# Minibinder variants against the strand surface of L-ectoine synthase

This site on bacterial L-ectoine synthase posed a problem of mixed chemistry. Its strands and loops carried a few hydrophobic side chains among many charged ones. Covering such a surface displaces water from polar groups, which is costly unless the binder supplies suitable partners.

Target sequence: MLIRTMDQLEAEGRVISISHGRATAVRLLTKSDGLGFSVSEARATQAGQSDLWYKHHWEANYVRSGRATLEDRSTGERWQLEPGVLYCVGPRDRHRIIRDEPSDMRIISVFNPPIEGDETHDADGAYPPTGEPPRGQDRMFVKTLADVRQAGMERTVANGKAVSARYLTVDDHLGFSLNSVHLKAGSEADLWYKHHWEANLVLDGTLDVIDYATGDVHRLGPGGLYLVGPKDRHHVKVLSDFHGLSVFNPPLTGTEDHDADGSYPPTGPVPPGPAGG

Starting binder, 92 residues: MTEAETERYLKKEKERVQILVEILEDRAKKIPRLKAQIEDIAENGGDPDEYDDLVEEYFDSLNSYANILAIYEAKLPRYLRELGAFRIKRGQ

All structures and shifts in binding described here were computed predictions, and none was checked by experiment. Every change was made in the binder, and each round was built on and compared with the best design so far.

## Round 1: p.Ile68Tyr

The change p.Ile68Tyr put a large aromatic ring on helix 2. The starting design could not be placed reliably on the target, so the isoleucine had no assignable partners. The variant ranked lower and was dropped. Its placement was also uncertain, leaving no contacts to explain the result.

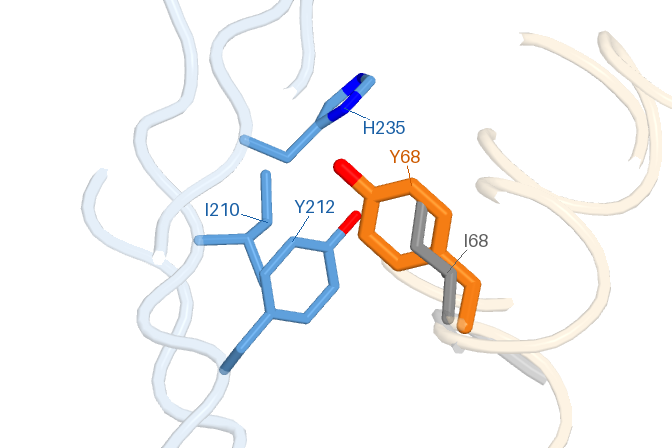
Binder change p.Ile68Tyr is shown with the old side chain in gray, the new one in orange, and target Ile210, Tyr212 and His235 in blue. Dashes in these pictures mark polar contacts in a single prediction; the text follows the consensus of the predictions, so the two can differ.

## Round 2: p.Ile23Asp + p.Lys30Tyr + p.Lys75Thr

This round combined p.Ile23Asp + p.Lys30Tyr on helix 1 with p.Lys75Thr on helix 2, all at positions whose contacts were still unknown. Predicted binding was weaker, and the starting design stayed. No trustworthy complex emerged, and no single change could be blamed.

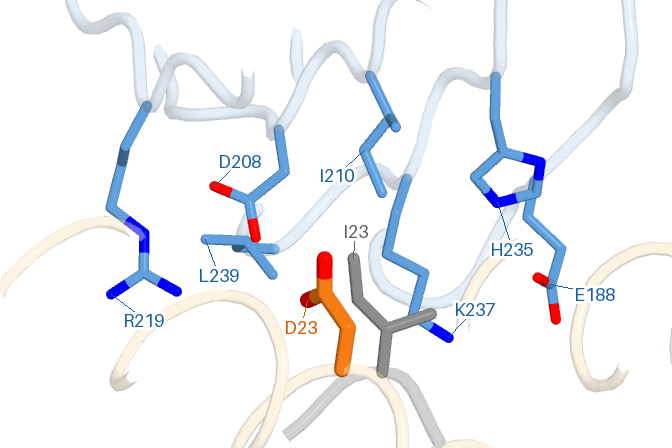
Binder change p.Ile23Asp appears among target residues including Asp208, Ile210 and Lys237.

## Round 3: p.Val17Leu

On helix 1, p.Val17Leu lengthened a hydrophobic side chain with no established target partner. The change was expected to hurt and was not kept. The binding arrangement remained unresolved, as did the cause.

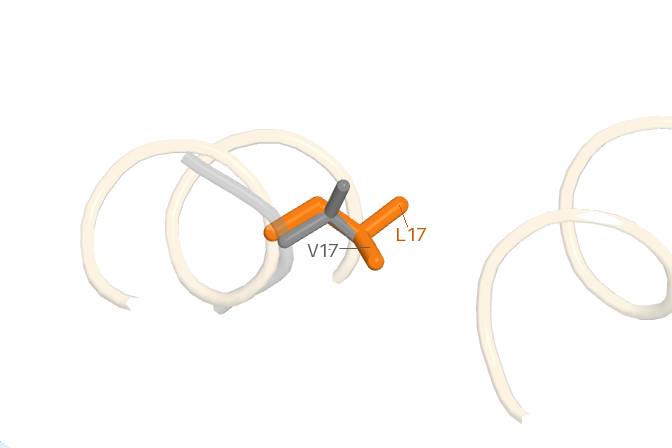
Binder change p.Val17Leu is shown in an overlay, with no target residue near enough to draw.

## Round 4: p.Asn67Gln

The change p.Asn67Gln extended an amide on helix 2 by one carbon; the asparagine's contacts were undefined. By the model, the variant was more likely to bind, and it became the best design so far. The binder now had a credible position, with Gln67 against target Tyr212. The extra reach may have helped this particular sequence settle beside the ring.

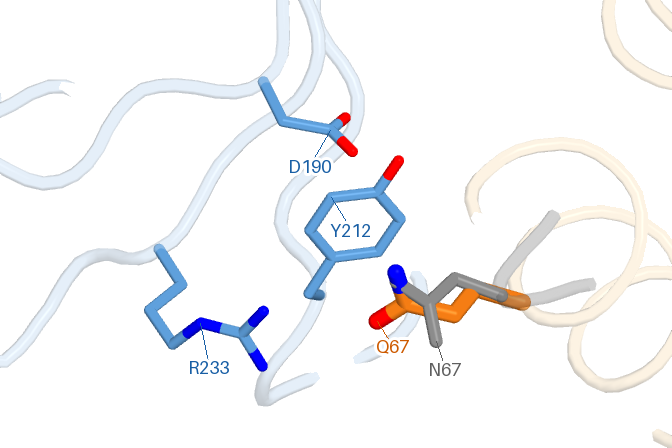
Binder change p.Asn67Gln is drawn with target Asp190, Tyr212 and Arg233.

## Round 5: p.Arg27Leu

Binder Arg27, on helix 1, formed a salt bridge with target Glu188 and a hydrogen bond with target His235 before p.Arg27Leu replaced it. Predicted binding became far stronger, and the change was carried forward.

Leu27 rested against target Glu188. Elsewhere, binder Leu20 gained contact with target Ile210, and binder Ser64 gained a hydrogen bond to target Asp190. The shorter side chain probably let both helices seat better, suggesting that a salt bridge can be worth less than the fit around it.

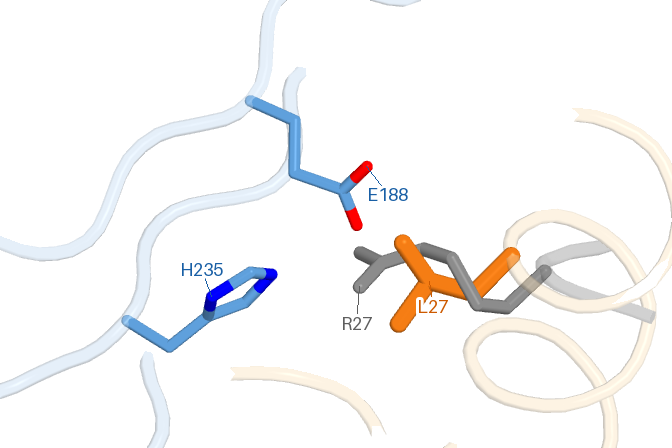
Binder change p.Arg27Leu is shown beside target Glu188 and His235.

## Round 6: p.Gln67Asn

With p.Gln67Asn, the helix 2 amide lying against target Tyr212 returned to its shorter form. The ranking was about the same, so glutamine stayed. Asn67 still met the ring and also hydrogen-bonded to target Asp190. Glutamine's earlier advantage apparently depended on context: with binder Leu27 present, either amide served.

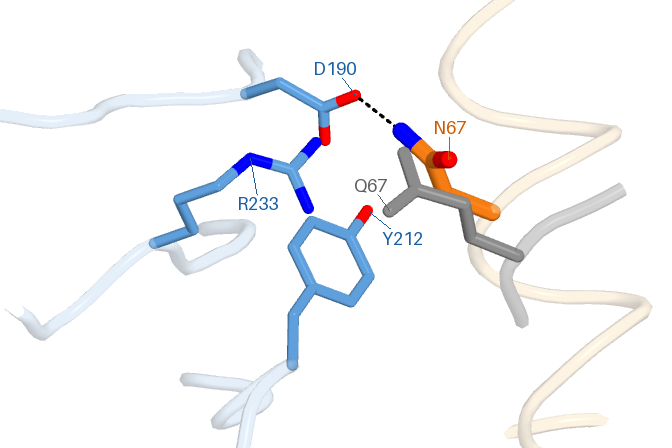
Binder change p.Gln67Asn appears with target Asp190, Tyr212 and Arg233.

## Round 7: p.Arg16Lys + p.Glu56Gln + p.Ile71Val

Before p.Arg16Lys + p.Glu56Gln + p.Ile71Val, Arg16 on helix 1 leaned on target Val217. On helix 2, Glu56 had no lasting target contact, while Ile71 touched target Tyr212 and Gly215. The combination ranked higher, and all three changes were kept.

Lys16 retained the old contact and added a salt bridge to target Asp216. Val71 kept its partners and added target Ile210, while Gln56 remained uninvolved. Binder Gln67 also gained a hydrogen bond to target Asp190. Better charge pairing or a closer fit could explain the gain, but no change was tested alone.

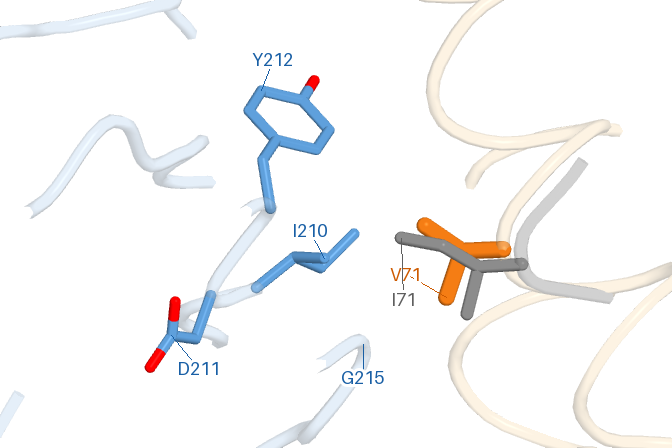
Binder change p.Ile71Val is drawn with target Ile210, Asp211, Tyr212 and Gly215.

## Round 8: p.Glu22Trp

The change p.Glu22Trp replaced a helix 1 acid that paired with target Arg219. The model made this variant far less likely to bind, and it was discarded. The binder could no longer be positioned with confidence. Losing the salt bridge was a plausible cause, perhaps compounded by tryptophan's bulk.

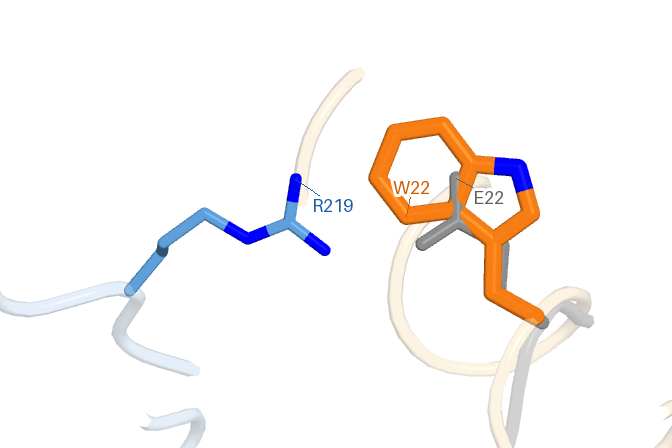
Binder change p.Glu22Trp is shown in an overlay beside target Arg219.

## Round 9: p.Ile23Thr + p.Asp53Glu + p.Gln67Asn

Next came p.Ile23Thr + p.Asp53Glu + p.Gln67Asn. Ile23 on helix 1 had lain against target Ile210 and Lys237. On helix 2, Asp53 had grazed target Asn159, and Gln67 had engaged target Asp190 and Tyr212. The variant ranked far lower and was set aside.

Thr23 lost target Ile210, whereas Glu53 met target Asn159 more fully and Asn67 kept both partners. A smaller, more polar residue at position 23 was the likeliest cause, though this round did not isolate it.

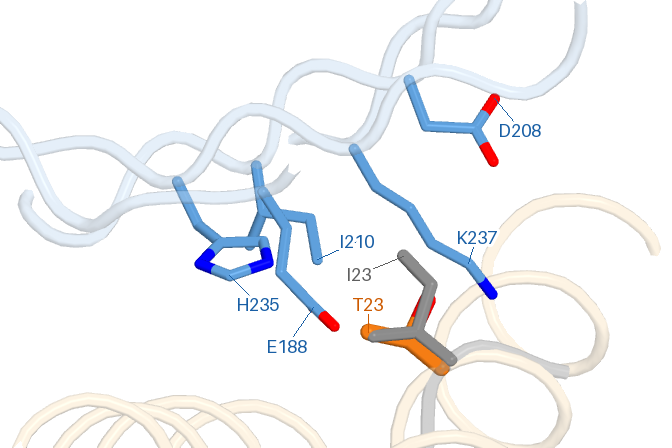
Binder change p.Ile23Thr appears with target residues including Ile210, His235 and Lys237.

## Round 10: p.Leu20Val

On helix 1, p.Leu20Val shortened a side chain touching target Ile210 and Val217. Predicted binding was essentially unchanged, and leucine was retained. Val20 only brushed target Val217, but binder Lys75 now contacted that residue and hydrogen-bonded to the backbone of target Gly215. These gains may have offset the lost packing.

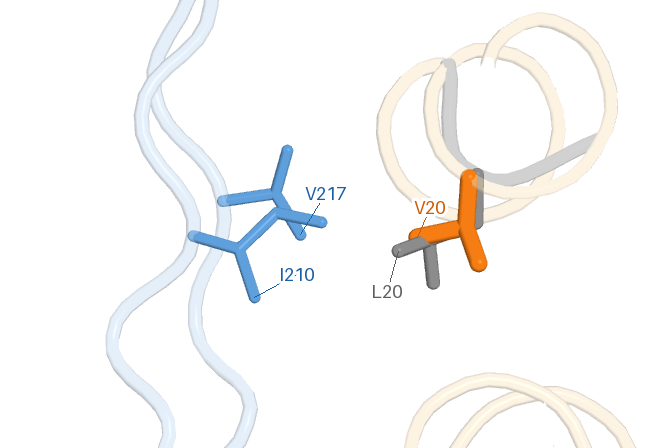
Binder change p.Leu20Val is shown with target Ile210 and Val217.

## Round 11: p.Gln67Asn + p.Ile68Val + p.Leu76Tyr

Helix 2 received p.Gln67Asn + p.Ile68Val + p.Leu76Tyr. Gln67 had contacted target Asp190 and Tyr212, Ile68 had sat against target Ile210, Tyr212 and His235, and Leu76 had lacked a consistent partner. The set ranked about level and was not adopted.

Asn67 and Val68 preserved those contacts, Tyr76 found no steady ones, and binder Ile23 additionally reached target His235. The shorter side chains seemed able to do the same work.

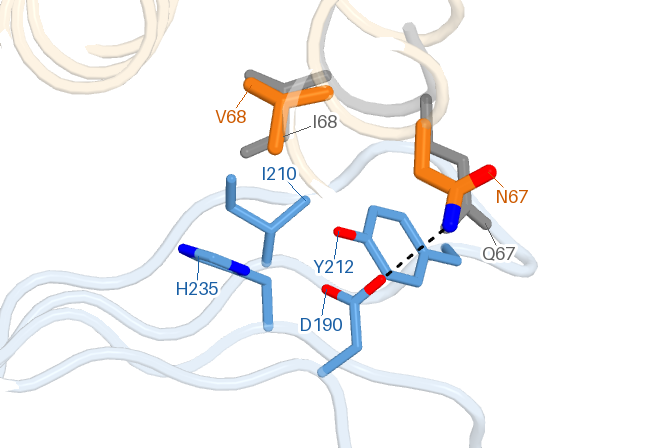
Binder changes p.Gln67Asn + p.Ile68Val are drawn with target Asp190, Ile210, Tyr212 and His235.

## Round 12: p.Ile23Val

The single change p.Ile23Val trimmed one carbon from the helix 1 residue spanning target Ile210 and Lys237. It was expected to hurt, so isoleucine stayed. Val23 held target Ile210 but lost Lys237. Since the similarly sized threonine had also kept only part of that span, the position appeared to need length as well as hydrophobicity.

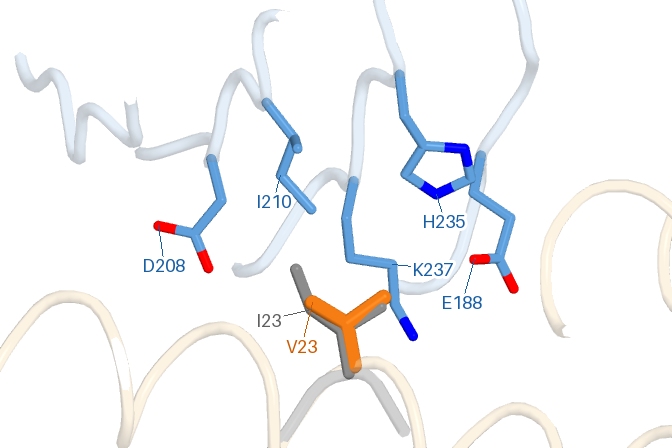
Binder change p.Ile23Val appears among target residues including Asp208, Ile210 and Lys237.

## Round 13: p.Thr2Ser

The change p.Thr2Ser altered a loop residue near the binder's amino terminus that had no persistent target contact. The variant was about as likely to bind, by the model, and was not carried forward. Serine likewise stayed out of the interface, which probably explained the indifference.

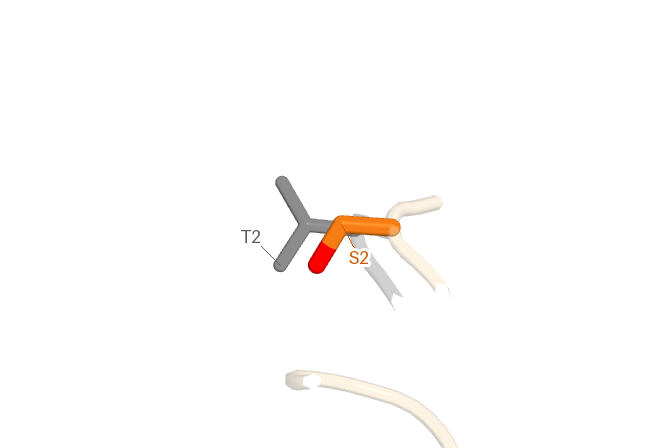
Binder change p.Thr2Ser is shown with no target residue close enough to include.

## Round 14: p.Lys16Gly + p.Glu22Leu + p.Ile23Val

Helix 1 received p.Lys16Gly + p.Glu22Leu + p.Ile23Val. Lys16 had engaged target Asp216 and Val217, Glu22 had paired with target Arg219, and Ile23 had touched target Ile210 and Lys237. Predicted binding was far weaker, and the set was rejected.

No dependable arrangement remained. Removing salt-bridging side chains probably added to the penalty seen for Val23 alone, and glycine may have loosened the helix.

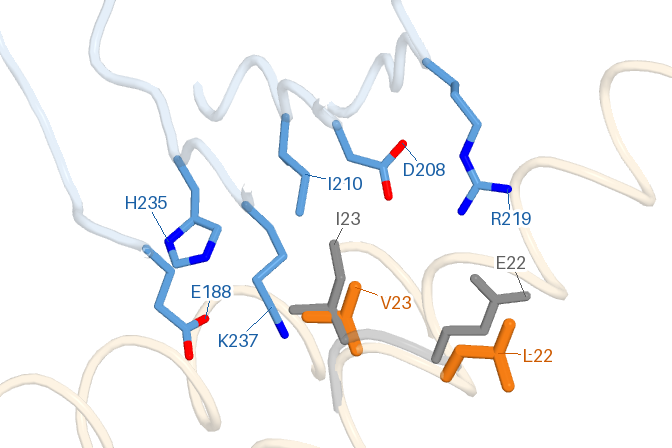
Binder changes p.Glu22Leu + p.Ile23Val are shown in an overlay with target residues including Ile210, Arg219 and Lys237.

## Round 15: p.Glu22Asn + p.Asp26Val + p.Leu27Pro

Before p.Glu22Asn + p.Asp26Val + p.Leu27Pro, the helix 1 acids Glu22 and Asp26 formed salt bridges with target Arg219 and Lys237, respectively, and Leu27 touched target Glu188. The variant ranked far lower and was not kept.

The binder sat differently, with Val26 skimming target Thr214 and neither Asn22 nor Pro27 holding a steady contact. Lost charge pairs and proline's tendency to break helices could both have contributed.

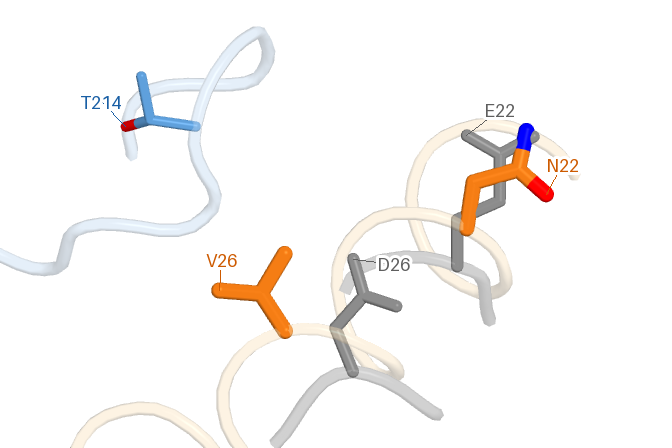
Binder changes p.Glu22Asn + p.Asp26Val are shown in an overlay with target Thr214.

## The best design and what this target favors

The best design overall came from round 7. It carried p.Arg16Lys + p.Arg27Leu + p.Glu56Gln + p.Asn67Gln + p.Ile71Val, ranked far higher than the start, and had a confidently predicted interface.

Final binder sequence: MTEAETERYLKKEKEKVQILVEILEDLAKKIPRLKAQIEDIAENGGDPDEYDDLVQEYFDSLNSYAQILAVYEAKLPRYLRELGAFRIKRGQ

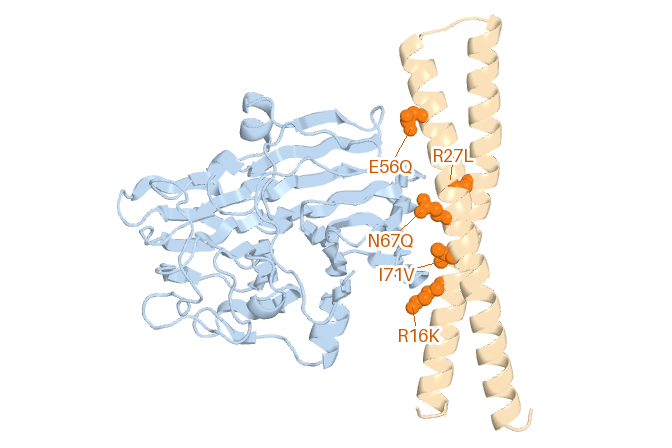
The whole final complex is shown with the target in pale blue, the binder in pale orange, and side chains differing from the start as orange spheres.

The predictions favored aliphatic side chains over target Ile210, Tyr212 and Val217, supplied by binder Ile19, Leu20, Ile23, Ile68 and Val71. Position 23 did best with isoleucine, while valine was tolerated at 20 and, in combination, at 68. At binder position 27, leucine was strongly preferred to arginine.

Around that center, the favored design matched charges: binder Lys16 with target Asp216, binder Glu22 with target Arg219, binder Asp26 with target Lys237, and binder Lys30 with target Glu188. Of these binder residues, only Glu22 was changed alone. Binder Ser64 and either amide at 67 supplied hydrogen bonds to target Asp190.

The predictions argued against shortening binder Ile23, replacing the acid at 22, or placing tyrosine at 68. Less directly, from combined changes only, they also disfavored polar residues at 23 and glycine or proline within helix 1.